# Varying an antibody against a DUF1902 domain-containing protein

The target is a bacterial DUF1902 domain-containing protein: METIINIHIEKLPEGVYLATSEDIQGLVAQGRTISETLEIARDVAKKLIEAGQKNDNKEVHVQDSFDYPLVVGM

The starting antibody Fv, with its heavy (H:) and light (L:) chains each numbered sequentially, is: VH: QVQLVQSGAEVKKPGSSVKVSCKASGYTDALYTDSWVRQAPGQGLEYLGIIIPLVDNILYNEKFKGRVTITADKSTSTAYMELSSLRSEDTAVYYCARHRIQIRGKGKNTNVWGQGTMVTVSS VL: DVVMTQSPLSLPVTLGQPASISCRSSQSLVDGKGNTYLYWFQQRPGQSPRRLIYKASNRDSGVPDRFSGSGSGTDFTLKISRVEAEDVGVYYCMQDPLVHWTFGQGTKLEIK

Predicted structure:
């Protein structure tokens, strides 16, 4: 089962990236590239959601059609 | 109903290190952050960093440039903050604070502080 | 880089009278969705800080309703409708983008 959270990405002055989320207050992830930061954020979010989930495992509807920006490492 | 109890006051010489502990008691789940804040005598509050113990994910205040190390022991529900290369201006009360993580606005929005640990750095 | 400026820095108040503390940030604390990242803390003499208000206007559990927060953008106010003896202490505003927490200088509230 999949769920969606919104992630905010910000580049810090030292050149690393920081991910936060208004959907999970307290989610913080940092990486050296956008892709790495998103991988870490996804893992952290999954673990936090699993730790908090009891009977609240629905009502996040994934749209049947949507556009998604994909960051590709070269 | 979570209580945070910190280790006792310490007197240190310049150049040494100090490690402050913060043990949580009472009901708690894994959805929390532990933050560290200090207050020099007669001064305001200054943020040091934050840890998510469940995932061992840490963010530091850049000002401290690697002098601060934050860790956690989930089995004892204890967070630690270590400050190295101590200077006289590091004399302060050090606080830990715990925030309950909310997922999509669900769960309690709680914020609890420890009693503080006085660290005095003097020659 | 966000600077939080409080005024007044010292606030003597007569018991039972209202008190008002201002906080100004150097940058807007409102995100694109309208969330406001401004928080108020109280520190009674000899005690650790206690959060009073989160997200500009929401009272924490157990905080008396005589405390209220307001404001938006860069200008915020904490009000106490009727000051009680237990309200003595230092009040701090704080901005909380999870990257770098910044506190105001504090406002010392005293009973005159």
């Amino acid at each position: 089962m999949e769920t969606i959270i919104n992630i905010h990405i910000e580049k810090l002055p030292e050149g690393v990236y920081l991910a936060t989320s208004e959907d999970i207050q307290g989610l913080v992830a940092q990486g050296r590239t956008i892709s790495e930061t998103l991988e870490i954020a996804r893992d952290v979010a999954k673990k936090l959601i699993e730790a908090g989930q009891k009977n609240d495992n629905k009502e996040v509807h994934v749209q049947d059609s949507f556009d998604y920006p994909l960051v590709v490492g070269m | 109903q979570v209580q945070l109890v910190q280790s006792g006051a310490e007197v240190k010489k310049p150049g040494s290190s100090v490690k402050v502990s913060c043990k949580a008691s009472g009901y708690t789940d894994a959805l929390y952050t532990d933050s560290w804040v200090r207050q020099a005598p007669g001064q305001g509050l200054e943020y040091l960093g934050i840890i998510i113990p469940l995932v061992d994910n840490i963010l530091y205040n850049e000002k401290f440039k690697g002098r601060v190390t934050i860790t956690a022991d989930k089995s004892t529900s204890t967070a630690y903050m270590e400050l190295s290369s101590l200077r006289s201006e590091d004399t302060a009360v050090y606080y830990c604070a715990r925030h309950r993580i909310q997922i999509r606005g669900k769960g309690k929005n709680t914020n609890v502080w420890g009693q503080g640990t006085m660290v005095t750095v003097s020659s | 880089d966000v600077v939080m400026t409080q005024s007044p820095l010292s606030l003597p108040v007569t018991l039972g009278q209202p008190a008002s503390i201002s906080c100004r940030s150097s940058q807007s604390l409102v995100d694109g969705k309208g969330n406001t990242y401004l928080y108020w803390f109280q520190q009674r003499p000899g005690q650790s800080p206690r959060r009073l208000i989160y997200k500009a206007s929401n009272r924490d559990s157990g905080v008396p309703d005589r405390f209220s927060g307001s404001g938006s953008g860069t200008d915020f106010t904490l009000k106490i409708s009727r000051v009680e003896a237990e309200d003595v202490g230092v009040y701090y505003c704080m901005q909380d983008p999870l990257v770098h927490w910044t506190f105001g200088q504090g406002t010392k509230l005293e009973i005159k």

Every structure and binding outcome here is computed, and none is measured.

## Round 1: H:N57M

Problem: What is the verdict on H:N57M?

Solution: Neutral, by prediction. In CDR-H2, H:Asn57 hydrogen-bonds to the backbone of target Val28. Methionine instead rests against Val28 and Ala29, while two contacts elsewhere disappear. The trade seems to come out even, so the starting design remains the template, the best design so far.

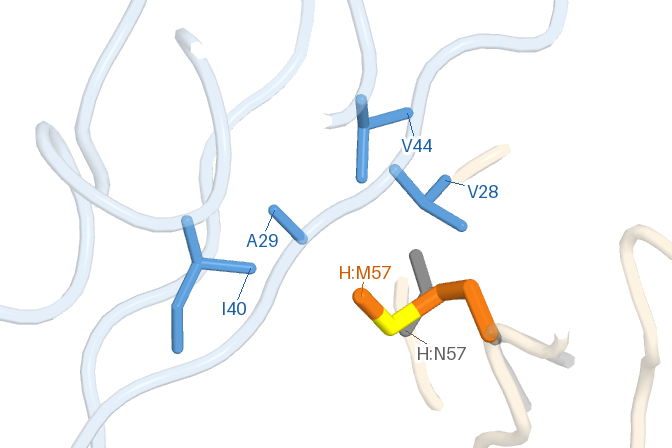
H:N57M, with the old side chain gray, the new one orange, and target residues including Val28 and Ala29 blue. Dashes in these pictures mark polar contacts in a single prediction; the text goes by what most predictions agree on, which may be fewer bonds.

## Round 2: H:I103T

Problem: Should H:I103T be avoided?

Solution: Yes, predicted binding drops sharply. H:Ile103 in CDR-H3 nestles against target Ile24 and Ile49. Threonine is smaller and brings a hydroxyl to this greasy patch, which may explain why no reliable bound structure emerges.

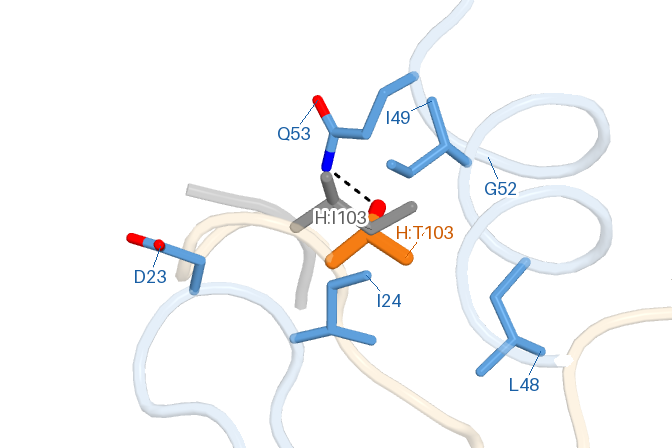
H:I103T beside target Ile24, Leu48 and Ile49.

## Round 3: L:Y37R

Problem: If you tried L:Y37R, what would you anticipate for binding?

Solution: Essentially no predicted change. L:Tyr37 in CDR-L1 only grazes target Glu22, and arginine only grazes Thr20. Two heavy-chain contacts lapse, but neither side chain appears to contribute much here. The template keeps tyrosine.

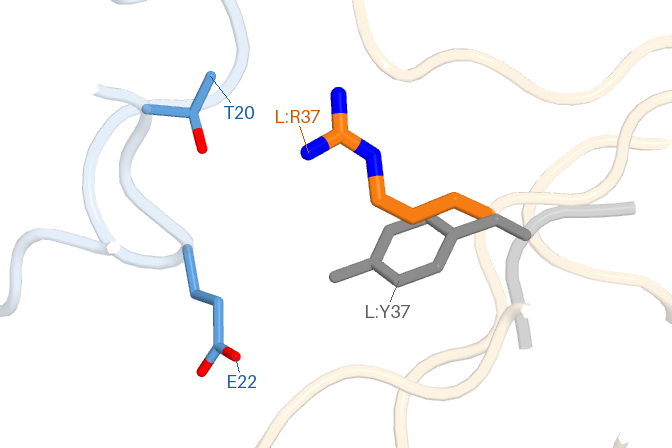
L:Y37R with target Thr20 and Glu22.

## Round 4: H:L54F

Problem: Does H:L54F make this antibody a weaker binder?

Solution: Yes, it is predicted to be far weaker. H:Leu54 in CDR-H2 lies against Lys47 and Leu48 on a target helix. A broad, rigid ring may fit poorly there, though the variant cannot be placed well enough to tell.

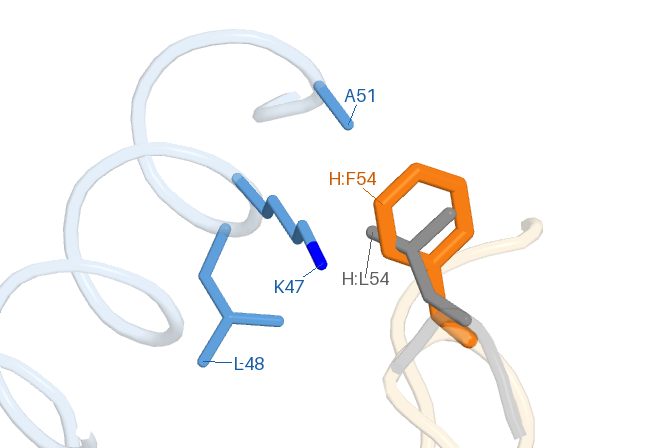
H:L54F near target Lys47, Leu48 and Ala51.

## Round 5: H:N57Q

Problem: Does H:N57Q weaken binding?

Solution: No, it strengthens predicted binding and enters the template. One carbon longer than asparagine, H:Gln57 gives up the backbone hydrogen bond but touches both Val28 and Val44 of the target. Elsewhere, L:Tyr37 gains a hydrogen bond to target Gln25, and several packing contacts come and go. Methionine is also long yet brings no gain, so reaching Val44 may matter more than length itself.

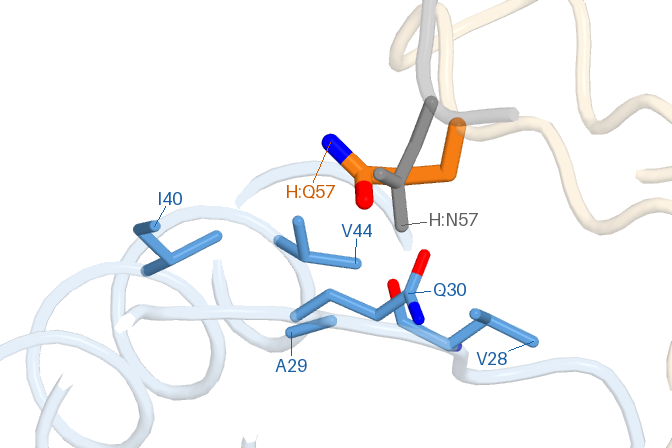
H:N57Q with target Val28, Ala29 and Val44.

## Round 6: H:I103N

Problem: What is the verdict on H:I103N?

Solution: Strongly detrimental in the prediction. Asparagine puts a polar amide where isoleucine meets target Ile24 and Ile49, and no trustworthy complex results. Burying an amide without hydrogen-bond partners is probably costly.

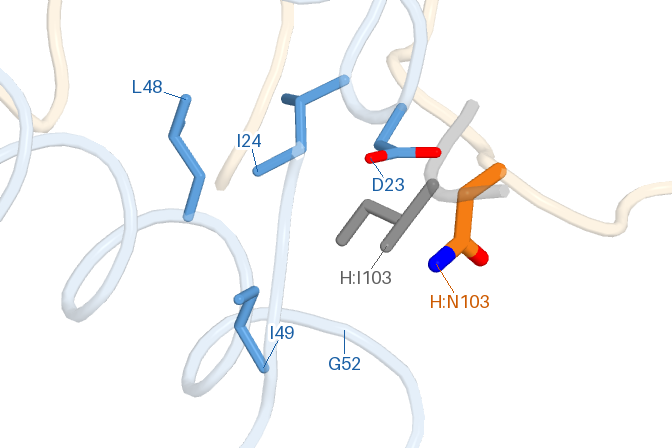
H:I103N laid onto the earlier design's pose, near target Ile24 and Ile49.

## Round 7: H:L54F and H:R104Q

Problem: Should H:L54F together with H:R104Q be avoided?

Solution: Yes, modelled binding drops. H:Phe54 trades target Leu48 for Lys47 and Ala51. In CDR-H3, H:Gln104 keeps arginine's hydrogen bonds to the backbones of target Ile4 and Asp23 and touches Ile5, but loses the bond to Thr3 and the contact with Val60. Phenylalanine alone is harmful on the earlier template, so the glutamine's share is unclear.

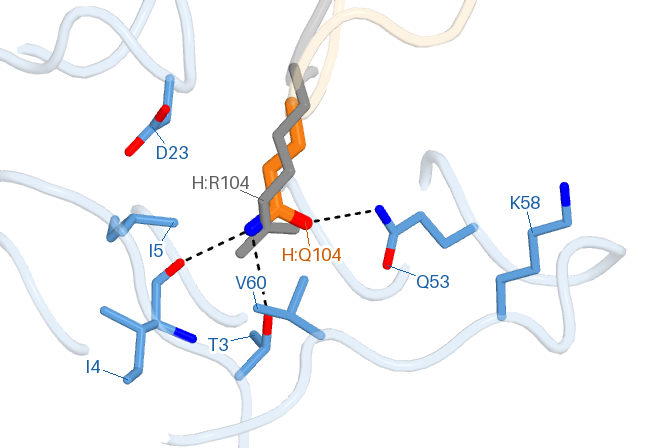
H:R104Q with target Thr3, Ile4, Ile5 and Asp23.

## Round 8: H:I101S and L:K55H

Problem: If you tried H:I101S with L:K55H, what would you anticipate?

Solution: A steep predicted decline. H:Ile101 in CDR-H3 brushes target Ile24, Gln25 and Leu48, while L:Lys55 in CDR-L2 brushes Gln25. The variant has no dependable placement. Such light contacts do not explain so large a loss, and this round cannot separate the two changes.

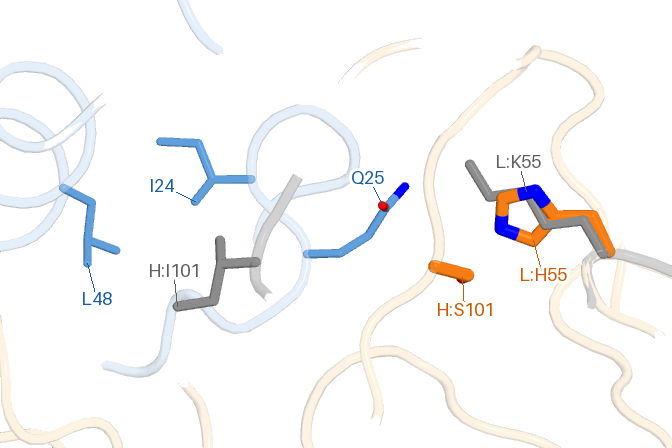
H:I101S and L:K55H laid onto the earlier design's pose, with target Ile24, Gln25 and Leu48.

## Round 9: H:I101T

Problem: Does H:I101T make this antibody a weaker binder?

Solution: Yes, much weaker by prediction. Again no convincing complex forms, this time with the light chain untouched. H:Ile101 may shield the nonpolar surface around target Ile24 and Leu48, or help shape its own loop, jobs that a small polar residue would do poorly.

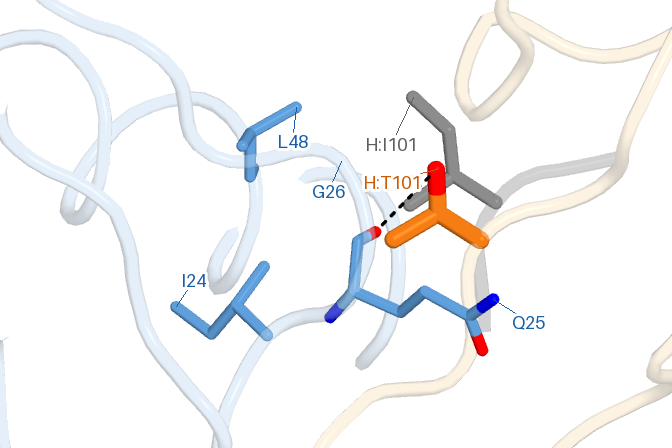
H:I101T near target Ile24, Gln25 and Leu48.

## Round 10: H:A30E and L:L98H

Problem: Does combining H:A30E and L:L98H weaken binding?

Solution: No, computed binding strengthens, and both join the template. H:Ala30 in CDR-H1 has no steady partner, whereas glutamate just reaches target Ala51. In CDR-L3, L:Leu98 rests on target Thr20, whereas histidine lightly meets Glu10. H:Thr33 and H:Ile101 also settle onto target Gly26 and Leu48, respectively, as H:Val55 leaves Leu48. Polar side chains may suit these spots, but neither change can take the credit alone.

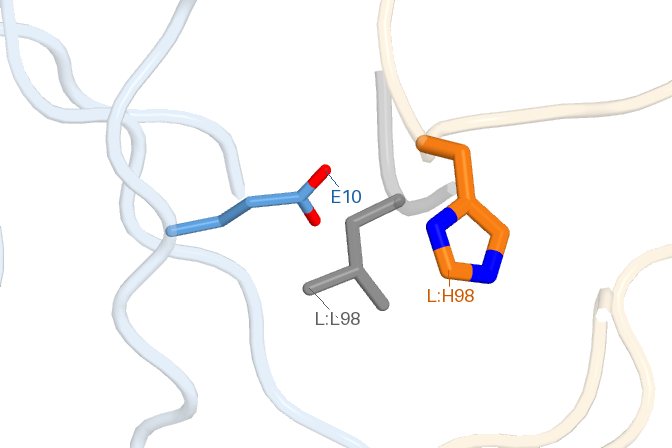
L:L98H beside target Glu10, with the old binder laid onto the new pose.

## Round 11: H:I103Q

Problem: What is the verdict on H:I103Q?

Solution: Highly detrimental to predicted binding. The packing against target Ile24 and Ile49 gives way to an uncertain arrangement. Glutamine has more reach than threonine or asparagine, so length alone apparently cannot replace a nonpolar surface.

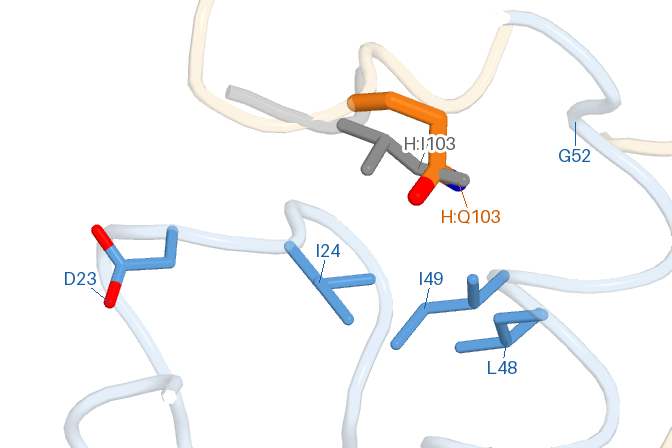
H:I103Q with target Ile24, Leu48 and Ile49.

## Round 12: H:I52Y

Problem: Should H:I52Y be avoided?

Solution: Yes, expected binding falls steeply. H:Ile52 in CDR-H2 sits against Leu27 and Val28 in a target loop. With tyrosine, the antibody finds no credible position, plausibly because the large ring crowds a spot suited to a compact aliphatic group.

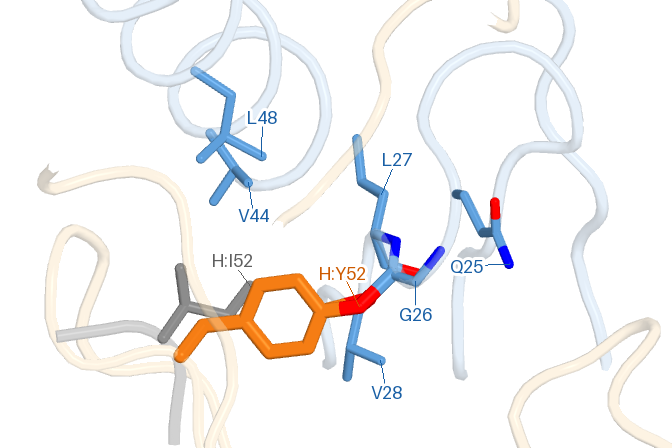
H:I52Y near target Gly26, Leu27 and Val28.

## Round 13: H:Q102G and H:I103V

Problem: If you tried H:Q102G with H:I103V, what would you anticipate?

Solution: A large decline in modelled binding. H:Gln102 lies against target Gln25, and their backbones share a hydrogen bond. Glycine could keep that bond but may loosen the loop, while valine offers one carbon less to target Ile24 and Ile49. Either or both could be responsible, and no reliable structure emerges.

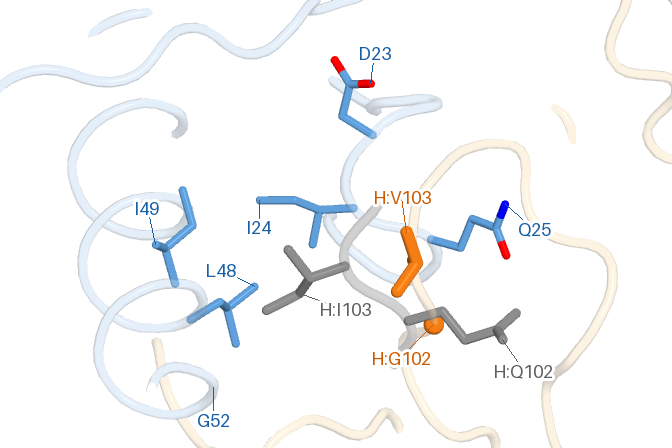
H:Q102G and H:I103V laid onto the earlier design's pose, with target Ile24, Gln25 and Ile49.

## Round 14: L:H98F

Problem: Does L:H98F make this antibody a weaker binder?

Solution: No, predicted binding is about unchanged. Histidine's faint contact with target Glu10 goes, and phenylalanine finds no steady partner. The heavy-chain packing shifts of round 10 reverse at little apparent cost, suggesting a tolerant position. The template keeps histidine.

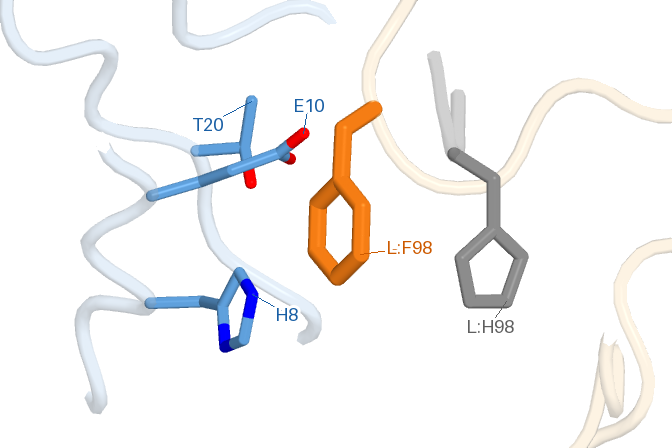
L:H98F near target His8, Glu10 and Thr20, with the old binder laid onto the new pose.

## Round 15: H:L54M

Problem: Does H:L54M weaken binding?

Solution: Yes, it is predicted to. Methionine keeps leucine's contact with target Leu48 and adds Lys47 and Ala51, so the contacts alone do not explain the loss. Since phenylalanine also fares poorly, leucine's compact, branched shape may be what suits this helix.

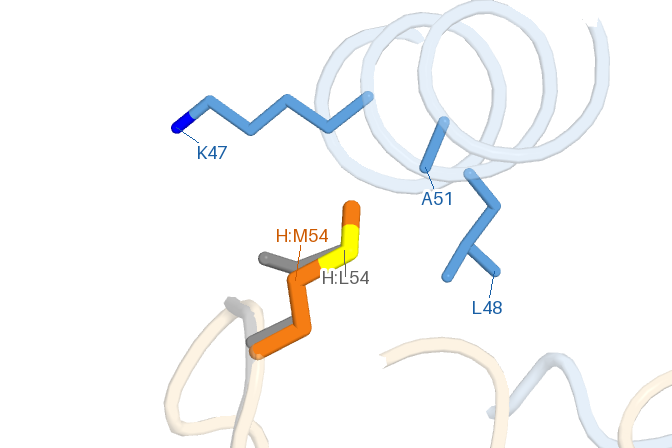
H:L54M with target Lys47, Leu48 and Ala51.

## Round 16: H:L31F

Problem: What is the verdict on H:L31F?

Solution: Very detrimental, as modelled. H:Leu31 in CDR-H1 covers Leu48, Ala51 and Gly52 on the target helix. Phenylalanine retains the last two but loses Leu48, even as H:Val55 picks it up. The flat ring probably cannot tuck in as leucine does.

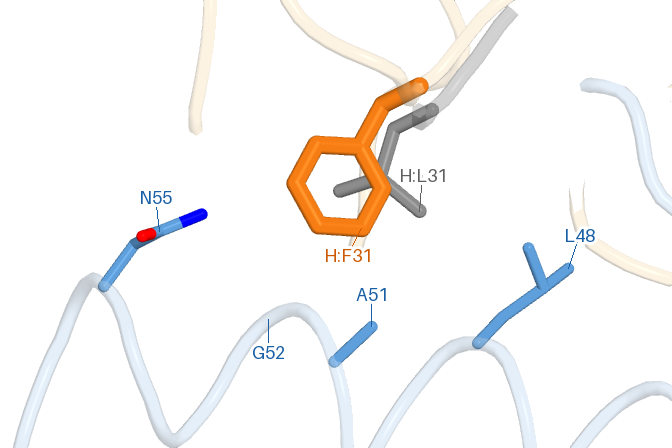
H:L31F beside target Leu48, Ala51 and Gly52.

## Round 17: L:D31L

Problem: Should L:D31L be avoided?

Solution: No, it boosts predicted binding and joins the template. L:Asp31 in CDR-L1 holds a negative charge close to another on target Glu22. Leucine removes that pairing and leans on His8 and Glu22. L:Tyr37 now hydrogen-bonds to Glu22, and H:Leu59 regains target Val28. Relief from repulsion and added packing probably both help.

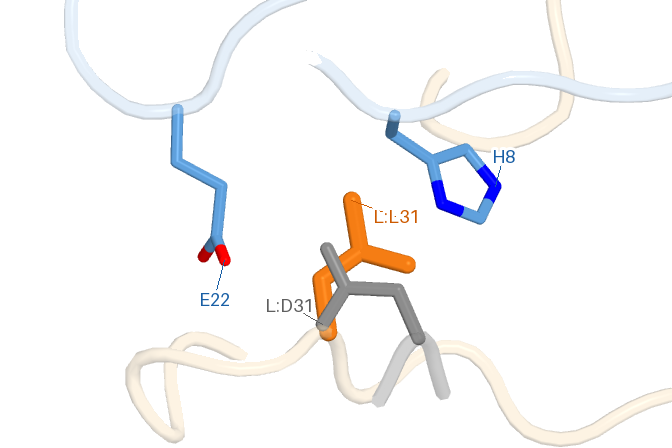
L:D31L with target His8 and Glu22.

## The design with H:A30E, H:N57Q, L:D31L and L:L98H

The best design overall carries these four changes: VH: QVQLVQSGAEVKKPGSSVKVSCKASGYTDELYTDSWVRQAPGQGLEYLGIIIPLVDQILYNEKFKGRVTITADKSTSTAYMELSSLRSEDTAVYYCARHRIQIRGKGKNTNVWGQGTMVTVSS VL: DVVMTQSPLSLPVTLGQPASISCRSSQSLVLGKGNTYLYWFQQRPGQSPRRLIYKASNRDSGVPDRFSGSGSGTDFTLKISRVEAEDVGVYYCMQDPHVHWTFGQGTKLEIK

It is predicted to bind far better than the start, with moderate confidence in the modelled interface. In this structure, H:Glu30 forms a salt bridge with target Lys54, and L:His98 hydrogen-bonds to target Glu10.

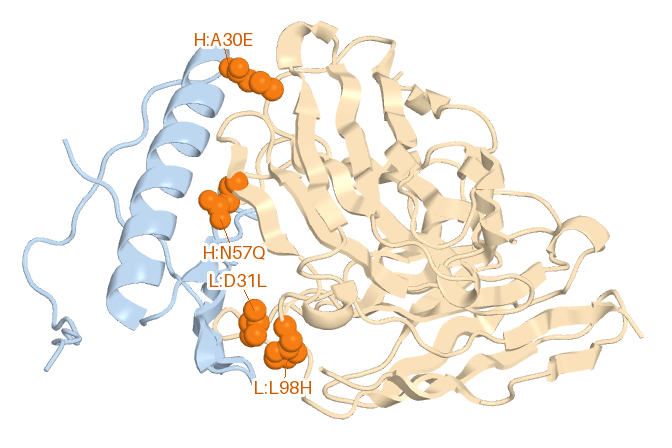
The whole final complex, with the target pale blue, the binder pale orange and side chains that differ from the start as orange spheres.

## What this target wants from a binder

The predictions favor branched, aliphatic heavy-chain residues against the target's nonpolar surface. H:Ile103 meets target Ile24 and Ile49, H:Ile52 meets Leu27 and Val28, and H:Leu31 and H:Ile101 meet Leu48. Leucine is also preferred at H:54, although its helix contact is not evident in the final model. H:Gln102 and H:Arg104 add backbone hydrogen bonds to target Gln25 and Asp23, but neither is varied alone.

Around this core, the predictions favor glutamine at H:57, reaching target Val28 and Val44, and uncharged leucine at L:31, beside target Glu22. Glutamate at H:30 and histidine at L:98 are favored as a pair, though phenylalanine does about as well at L:98.

They argue against polar replacements at H:101 and H:103, aromatic rings at H:31, H:52 and H:54, methionine at H:54, trimming H:102 and H:103 together, and a negative charge facing target Glu22.